# Antibody loops against a DUF2190 family protein

The target is a DUF2190 family protein, or possibly one domain of it, from a Chloroflexota bacterium: MAALSGQKTVTTAGTAEALGSVNVQGPLMVKALTTNTGLAYIGNDGAGDVASTNGLPLLAGDVVVFDWVGNLASIMVDVAVDGEGVAWIVLDL

The starting antibody Fv was: VH: EVQLVQSGGGLVKPGGSLRLSCAASGITLSDIATSWVRQAPGKGLEWVSVIYASGNTYYADSVKGRFTISRDNSKNTLYLQMNSLRAEDTAVYYCARPADDPDFLGALAYWGQGTLVTVSS VL: DIQMTQSPSSLSASVGDRVTITCRASQSVYILLNWYQQKPGKAPKLLIYAASNLQSGVPSRFSGSGSETEFTLTISSLHPDDFATYYCQQNLDKSPWTFGQGTKVEIK

The two are predicted to dock like this:
Amino acid sequence: MAALSGQKTVTTAGTAEALGSVNVQGPLMVKALTTNTGLAYIGNDGAGDVASTNGLPLLAGDVVVFDWVGNLASIMVDVAVDGEGVAWIVLDL
Amino acid sequence: EVQLVQSGGGLVKPGGSLRLSCAASGITLSDIATSWVRQAPGKGLEWVSVIYASGNTYYADSVKGRFTISRDNSKNTLYLQMNSLRAEDTAVYYCARPADDPDFLGALAYWGQGTLVTVSS
Amino acid sequence: DIQMTQSPSSLSASVGDRVTITCRASQSVYILLNWYQQKPGKAPKLLIYAASNLQSGVPSRFSGSGSETEFTLTISSLHPDDFATYYCQQNLDKSPWTFGQGTKVEIK
């Protein structure tokens, strides 16, 4: 099976969006796009918005690894600049 | 078509300075991360520096404090200012950048043709 | 910094041979490992990104595998165009990025 990967961009800075809808059931890498000019923010479980005050900030090129993710919808992404974002890749190949 | 055309190399004495240029066409450098990679004669590749779209810069320990990466957005050109040059800085210098596709995750898909820098007495 | 060690440093092979080159990282780079081909006097060319993904335009006889600390580039049937030096490179974090020392594939 080919590796699963994708990109998530956030249309409106300050309005967090789910990372995606793919069922992962395993470890996941998230990396801030190298094209970002501002910070990306990553957080768990989208009950509230992820923002600069409550999300993990990522500089362009920064990586975070989640040991286990069920579905991408459980991860929320926000950005400082409209249309910027992150890449994600499933690590259990 | 993406092209990275390099210039600015040459022969310089130890302690001297040079500035390398990498002019881009077919892409806008302010939108992407761009790197310098060098290769000493008969040796392997060594990453030197990167400038991100954000303007953040990072350097290999071997050049930190002596080299400065920058870009001029009006000329769509990447620069490497090399000061306090040493014999071990003798190399072919390449500019390189990743593709925009997130699947690449920063892999260096585009390369300039290389510019030779020789540092000798 | 993460050190990348390739083996072998060089090898001699004939057209049609299966060639295997390995790359070992001093700590896990997960799958953020790329392979490059370089011919004398030329810039490197990206072959494989993220351990196993073939760059557009690269022949299907090239393949990559591995994760964490152990990676392999395989050429299933060597062509005359494949005599070159091959480098692995890790790009896990925003910096630094490190290359292996290279593997030269020569005609027997």
């Amino acid at each position: 099976m080919a590796a699963l990967s994708g990109q998530k961009t956030v249309t409106t800075a300050g309005t967090a969006e789910a990372l995606g809808s793919v069922n992962v059931q395993g470890p996941l890498m998230v990396k801030a796009l190298t094209t970002n000019t501002g910070l990306a923010y990553i957080g768990n479980d989208g009950a509230g918005d992820v923002a600069s005050t409550n999300g993990l900030p990522l500089l362009a090129g920064d990586v975070v690894v989640f040991d286990w993710v069920g579905n991408l919808a459980s991860i929320m992404v926000d950005v400082a600049v409209d249309g910027e974002g992150v890449a994600w890749i499933v690590l259990d190949l | 078509e993406v092209q990275l055309v390099q210039s600015g190399g040459g022969l310089v004495k130890p302690g001297g300075s040079l500035r390398l240029s990498c002019a881009a066409s077919g892409i806008t450098l302010s939108d992407i991360a761009t790197s310098w990679v060098r290769q000493a004669p008969g040796k392997g590749l060594e990453w030197v520096s990167v400038i991100y779209a954000s303007g953040n810069t990072y350097y290999a320990d071997s050049v930190k404090g002596r080299f400065t990466i920058s870009r001029d957005n009006s000329k769509n050109t990447l620069y490497l200012q090399m000061n306090s040059l040493r014999a071990e800085d003798t190399a072919v210098y390449y500019c390189a950048r990743p593709a925009d596709d997130p699947d690449f995750l920063g892999a260096l898909a585009y390369w300039g043709q290389g510019t030779l820098v020789t540092v000798s007495s | 910094d993460i050190q990348m060690t390739q083996s072998p440093s060089s090898l001699s092979a004939s057209v049609g041979d299966r060639v295997t080159i390995t790359c070992r990282a001093s700590q896990s780079v997960y799958i953020l490992l790329n392979w490059y081909q370089q011919k004398p006097g030329k810039a490197p060319k990206l072959l494989i990104y993220a351990a196993s993904n073939l760059q557009s335009g690269v022949p299907s006889r090239f393949s990559g595998s591995g994760s964490e600390t152990e990676f392999t580039l395989t050429i299933s049937s060597l062509h005359p165009d494949d005599f070159a030096t091959y480098y692995c490179q890790q790009n896990l974090d925003k910096s630094p990025w490190t290359f292996g020392q290279g593997t030269k594939v020569e005609i027997k």

All structures and binding effects described here were computed, and none was measured in an experiment. Numbering is sequential along each chain, and antibody residues are marked VH or VL.

## The site

The Fv started on a surface of strands and loops. CDR-L1 covered the target's hydrophobic Met29, Val65, Ile89 and Leu91, while CDR-L3 met Lys31 and the stretch from Leu59 to Asp62. CDR-H2 lay against the target's Thr34, Thr35, Thr37 and Ala60, and CDR-H3 reached Ser5, Gln7 and Ile89. Each mutant was built on the current lead, initially this design, and compared with it.

## Around the threonine loop and the strands

The first mutant combined VH Tyr58Phe with VL Leu32Val, and its predicted affinity was far lower. VH Tyr58 had only grazed the target's Leu59, while VL Leu32 had packed against Met29. The shorter valine may not reach that methionine, but the mutant had no reliable bound structure to confirm this.

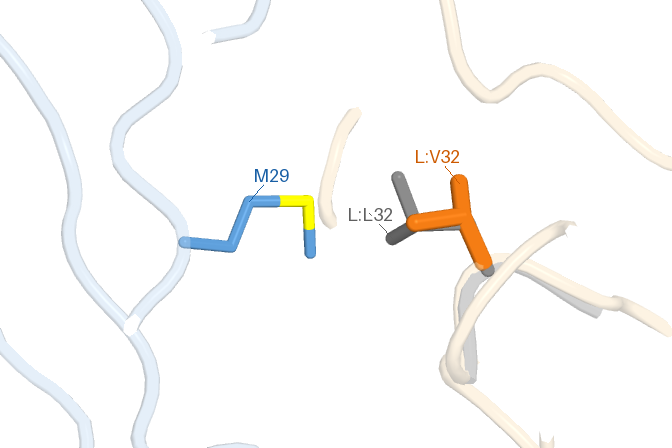
VL Leu32Val beside Met29, with the old side chain gray, the new one orange and the target blue. Here and below, any dashes link polar atoms that lie close in one sampled model; only those that persist from model to model count as bonds in the text.

VH Ala53Pro with VL Lys94Arg outperformed the starting design in silico and became the current lead. VH Pro53 kept alanine's contact with the target's Thr35 and may have stiffened the loop. VL Arg94 retained lysine's packing on Leu59 and Gly61, backbone hydrogen bond to Gly61 and salt bridge to Asp62. It also packed against Asp62, plausibly through its broader charged tip. VH Asp103 lost its hydrogen bond to Ser5, and neither edit can be credited alone.

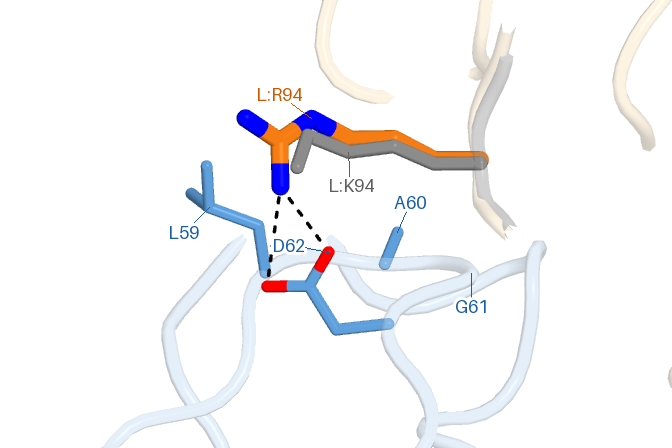
VL Lys94Arg with the target's Leu59, Ala60, Gly61 and Asp62.

With VH Asp103Glu and VL Asn91Lys, the modelled interaction got much weaker. VH Asp103 had no stable contact at this stage, and VL Asn91 just brushed the target's Lys31. A second lysine there could cause repulsion, although the binding mode was too uncertain to tell.

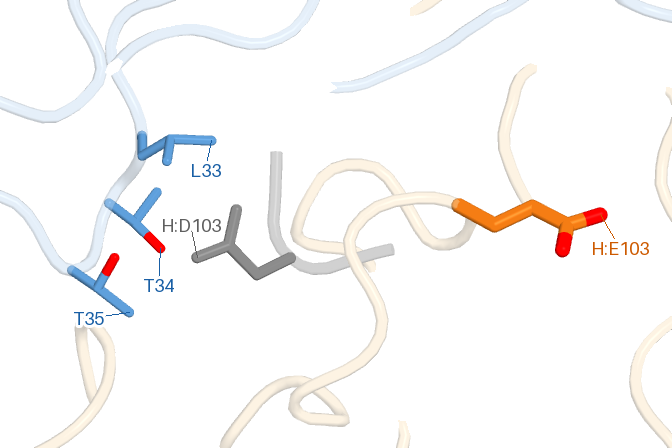
VH Asp103Glu, overlaid on the earlier pose, near the target's Leu33, Thr34 and Thr35.

Predicted affinity was lower for VH Ser54Ala plus VL Ser52Ala. VH Ser54 had rested against the target's Thr37, which alanine scarcely reached, suggesting that the hydroxyl helped fill this polar spot. VL position 52 went from no stable contact to a faint one with Met1. Elsewhere, VL Leu32 gained packing on Lys31 and VL Arg94 lost its packing on Asp62.

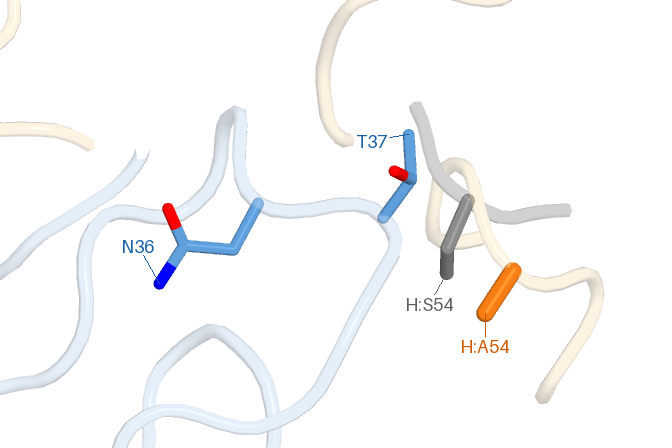
VH Ser54Ala beside the target's Asn36 and Thr37.

## The light-chain loops and their neighbours

A mutant carrying VH Asp31His, VH Asp103Thr, VL Tyr30Trp and VL Leu32Trp underperformed badly in silico and could not be placed reliably. The two VH residues had made little contact, but VL Tyr30 had covered the target's Met29, Val65 and Leu91, and VL Leu32 had shared Met29. Two tryptophans may have crowded that patch.

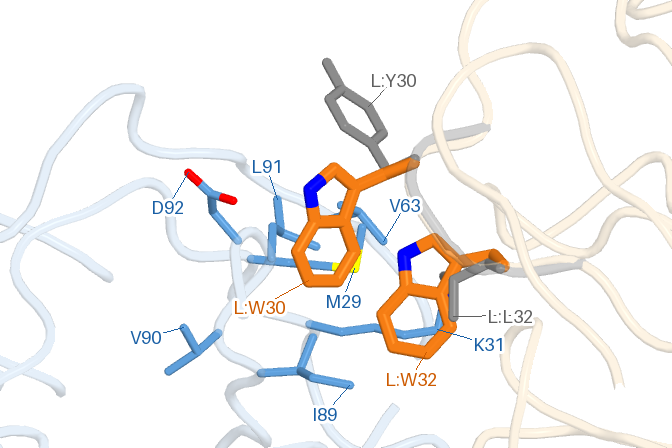
VL Tyr30Trp and Leu32Trp, overlaid on the earlier pose, with target residues including Met29, Val63, Ile89 and Leu91.

VH Asp31Glu, VH Phe104Tyr, VL Asp93Lys and VL Arg94Gly together made the modelled interaction far weaker. The VH positions had hardly engaged the target. VL Asp93 had sat near the like-charged Asp62, so lysine might seem attractive there, but glycine removed the neighbouring side chain that formed the salt bridge. No dependable pose emerged to separate these effects.

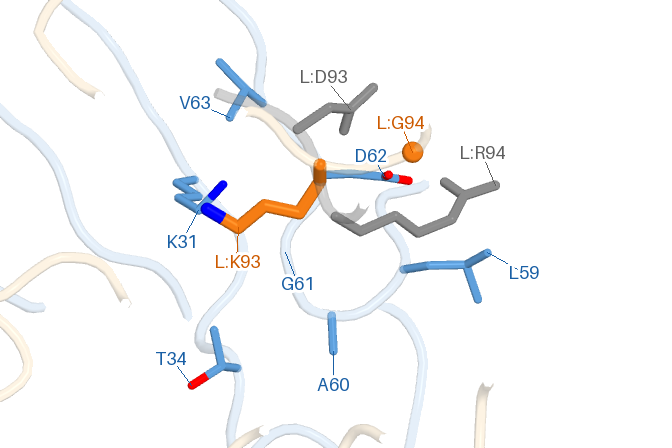
VL Asp93Lys and Arg94Gly, overlaid on the earlier pose, near the target's Lys31 and Leu59 to Val63.

The combination of VH Tyr58Ile, VL Tyr30Phe, VL Ser52Ile and VL Leu92Thr had much lower predicted affinity and no clear binding mode. VH Tyr58 and VL Ser52 had been peripheral. VL Leu92 had packed on the target's Val63 while its backbone hydrogen-bonded to Lys31, and threonine offers less hydrophobic surface. Phenylalanine preserved the ring of VL Tyr30, but any cost of losing the hydroxyl was hidden among the other edits.

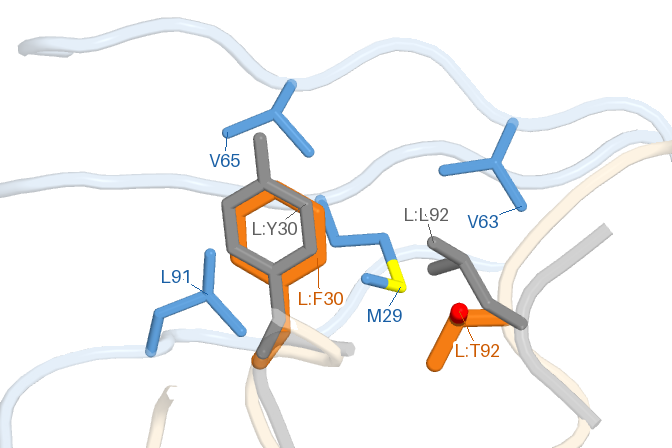
VL Tyr30Phe and Leu92Thr, overlaid on the earlier pose, with the target's Met29, Val63, Val65 and Leu91.

VH Ser54Lys, VH Tyr58Phe, VL Asn53Met and VL Asp93Glu underperformed by a wide margin in silico, leaving the pose unresolved. Lysine may be too long for the place VH Ser54 held against the target's Thr37, and VL Glu93 kept the negative charge that had been near Asp62. The other two positions had offered little or no contact.

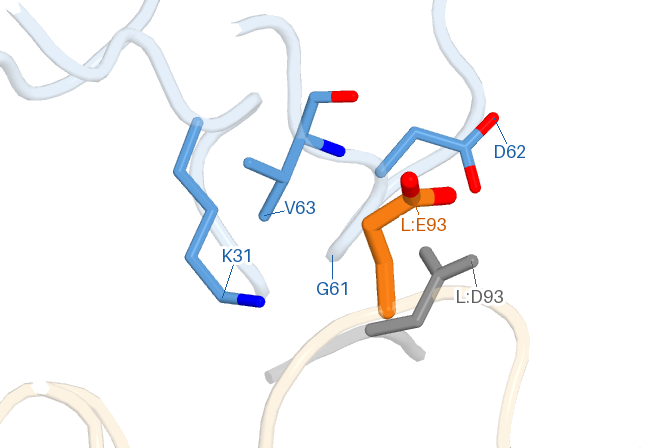
VL Asp93Glu, overlaid on the earlier pose, near the target's Lys31, Gly61, Asp62 and Val63.

For VH Ile32Leu with VL Asn91Trp, predicted affinity fell steeply and no trustworthy complex was found. The original residues had only skimmed the target's Thr34 and Lys31, respectively. As with lysine earlier, VL position 91 may have lacked room for a larger side chain.

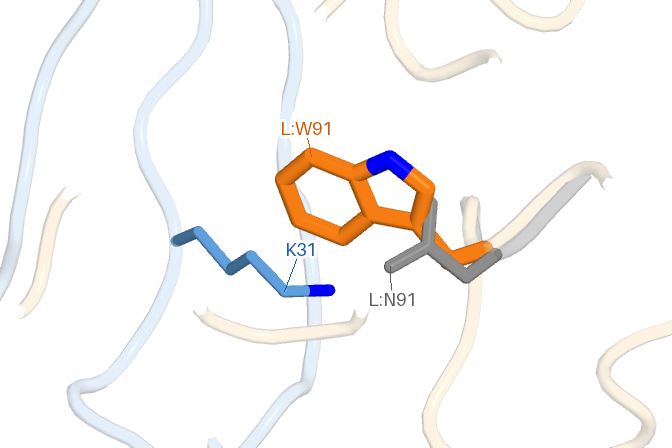
VL Asn91Trp, overlaid on the earlier pose, beside the target's Lys31.

The modelled interaction got stronger with VH Ala33Pro and VL Leu32Met, and this mutant became the current lead. VH Pro33 packed on the target's Thr34, where alanine had made no lasting contact. VL Met32 kept leucine's contact with Met29. Its flexible, unbranched chain may fit there more easily than valine or tryptophan, though the gain could equally have come from the proline.

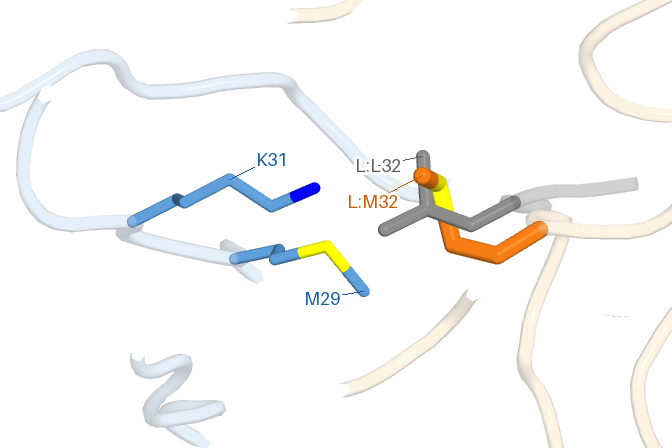
VL Leu32Met with the target's Met29 and Lys31.

VH Pro53Val paired with VL Tyr30Val gave far lower predicted affinity and an uncertain pose. VH Pro53 had packed on the target's Thr35, and valine lacks its backbone constraint. At VL position 30, valine was probably too small to span Met29, Val65 and Leu91 as tyrosine had.

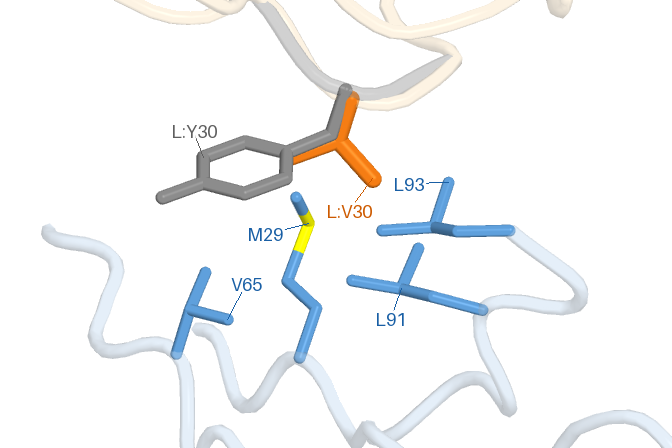
VL Tyr30Val, overlaid on the earlier pose, with the target's Met29, Val65, Leu91 and Leu93.

VH Phe104Ser with VL Tyr30Arg heavily underperformed the current lead in silico, with no settled binding mode. VH Phe104 had held no stable contact. Arginine replaced the VL tyrosine ring with a charged group, probably a poor match for the same three hydrophobic target residues.

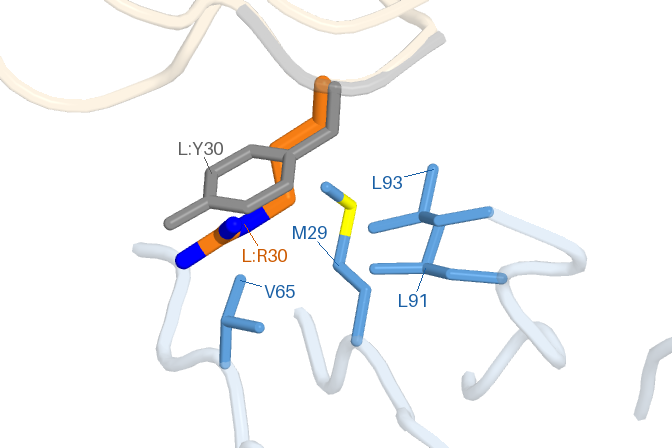
VL Tyr30Arg, overlaid on the earlier pose, with the target's Met29, Val65, Leu91 and Leu93.

VL Leu92Val and VL Arg94Gln weakened the modelled interaction sharply. VL Val92 lost leucine's packing on the target's Val63, though it made a backbone hydrogen bond to Lys31 that the current lead lacked. VL Gln94 kept its packing and backbone bond with Gly61, but exchanged the salt bridge and packing at Asp62 for a hydrogen bond. Both the charge and the hydrophobic reach may have mattered.

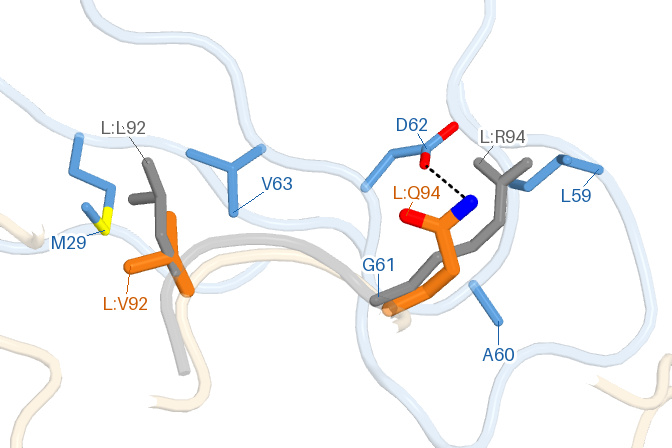
VL Arg94Gln and Leu92Val with the target's Met29 and Leu59 to Val63.

## The heavy-chain loops

Predicted affinity was much lower with VH Pro53Gly and VH Tyr58Met, and the complex could not be modelled with confidence. Glycine removed the ring that had met the target's Thr35 and probably loosened CDR-H2. VH Tyr58 had made only marginal contact with Leu59, so contacts do not explain why every mutant replacing it fared poorly.

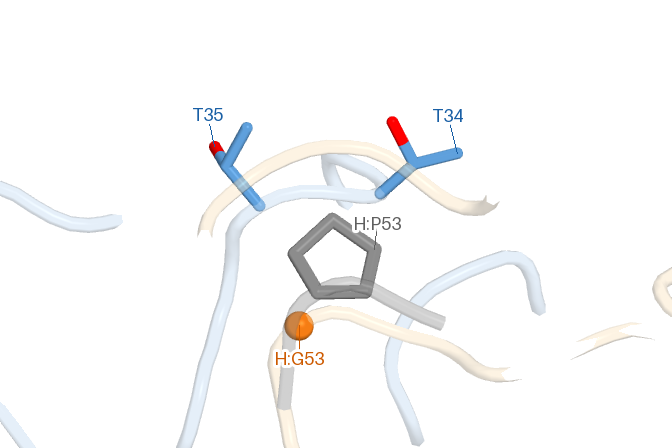
VH Pro53Gly beside the target's Thr34 and Thr35.

Four CDR-H3 edits, VH Ala99Gly, Phe104Leu, Leu105Phe and Gly106Pro, greatly outperformed the current lead in silico and were kept. VH Leu104 packed on the target's Ala87, Trp88 and Ile89, where phenylalanine had found no stable contact. VH Phe105 packed on Ile89, whereas leucine had by then only brushed Lys31 and Thr34. The unchanged VH Asp103 now packed on Leu33 and hydrogen-bonded to both the backbone and side chain of Thr34.

VH positions 99 and 106 had no stable contact before or after. Their glycine and proline may have reshaped the loop to present its hydrophobic residues to the strand, but no edit was tested alone.

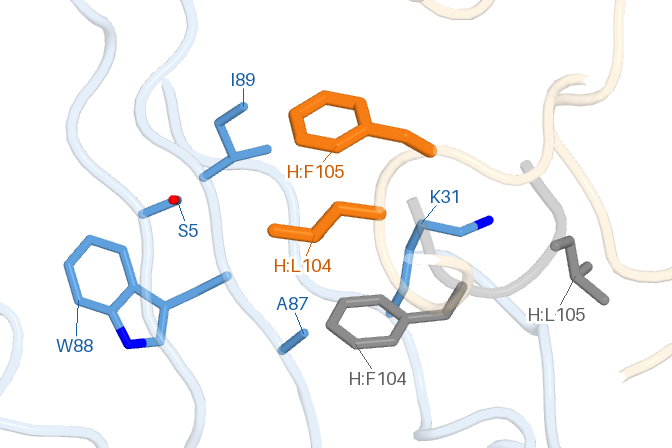
VH Phe104Leu and Leu105Phe, with the old binder overlaid on the new pose, near the target's Ser5, Lys31, Ala87, Trp88 and Ile89.

## What the target wants

The CDR-H3 mutant was the best design overall, with a confidently modelled interface and far higher predicted affinity than the start. It also carried VH Ala33Pro, VH Ala53Pro, VL Leu32Met and VL Lys94Arg.

Its sequence was: VH: EVQLVQSGGGLVKPGGSLRLSCAASGITLSDIPTSWVRQAPGKGLEWVSVIYPSGNTYYADSVKGRFTISRDNSKNTLYLQMNSLRAEDTAVYYCARPGDDPDLFPALAYWGQGTLVTVSS VL: DIQMTQSPSSLSASVGDRVTITCRASQSVYIMLNWYQQKPGKAPKLLIYAASNLQSGVPSRFSGSGSETEFTLTISSLHPDDFATYYCQQNLDRSPWTFGQGTKVEIK

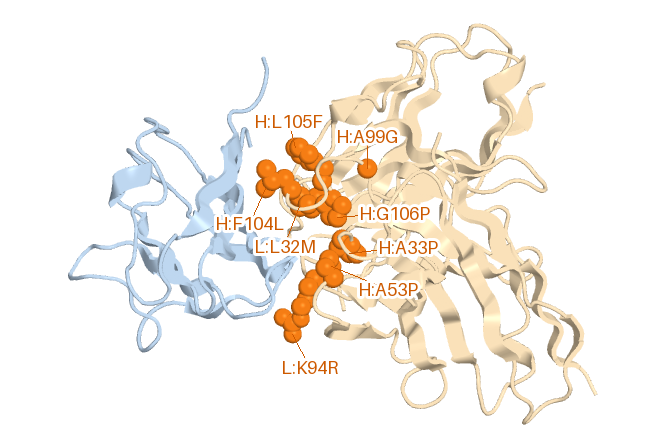
The final complex, with the target pale blue, the binder pale orange and side chains that differ from the start as orange spheres.

The predictions favor hydrophobic cover for the strands: VL Tyr30 and Met32 at the target's Met29, VL Leu92 at Val63, and VH Leu104 and Phe105 around Ile89. At the threonine loop, they favor compact VH Pro33, Pro53 and Ser54, alongside VH Tyr52 and a hydrogen-bonding VH Asp103. The target's Asp62 appears to want a long, positive partner such as VL Arg94.

They argue against replacing VL Tyr30 or VH Tyr58, enlarging VL Asn91, shortening VL Leu92 or removing the charge at VL position 94. Because every mutant combined edits, these preferences for individual residues remain inferences.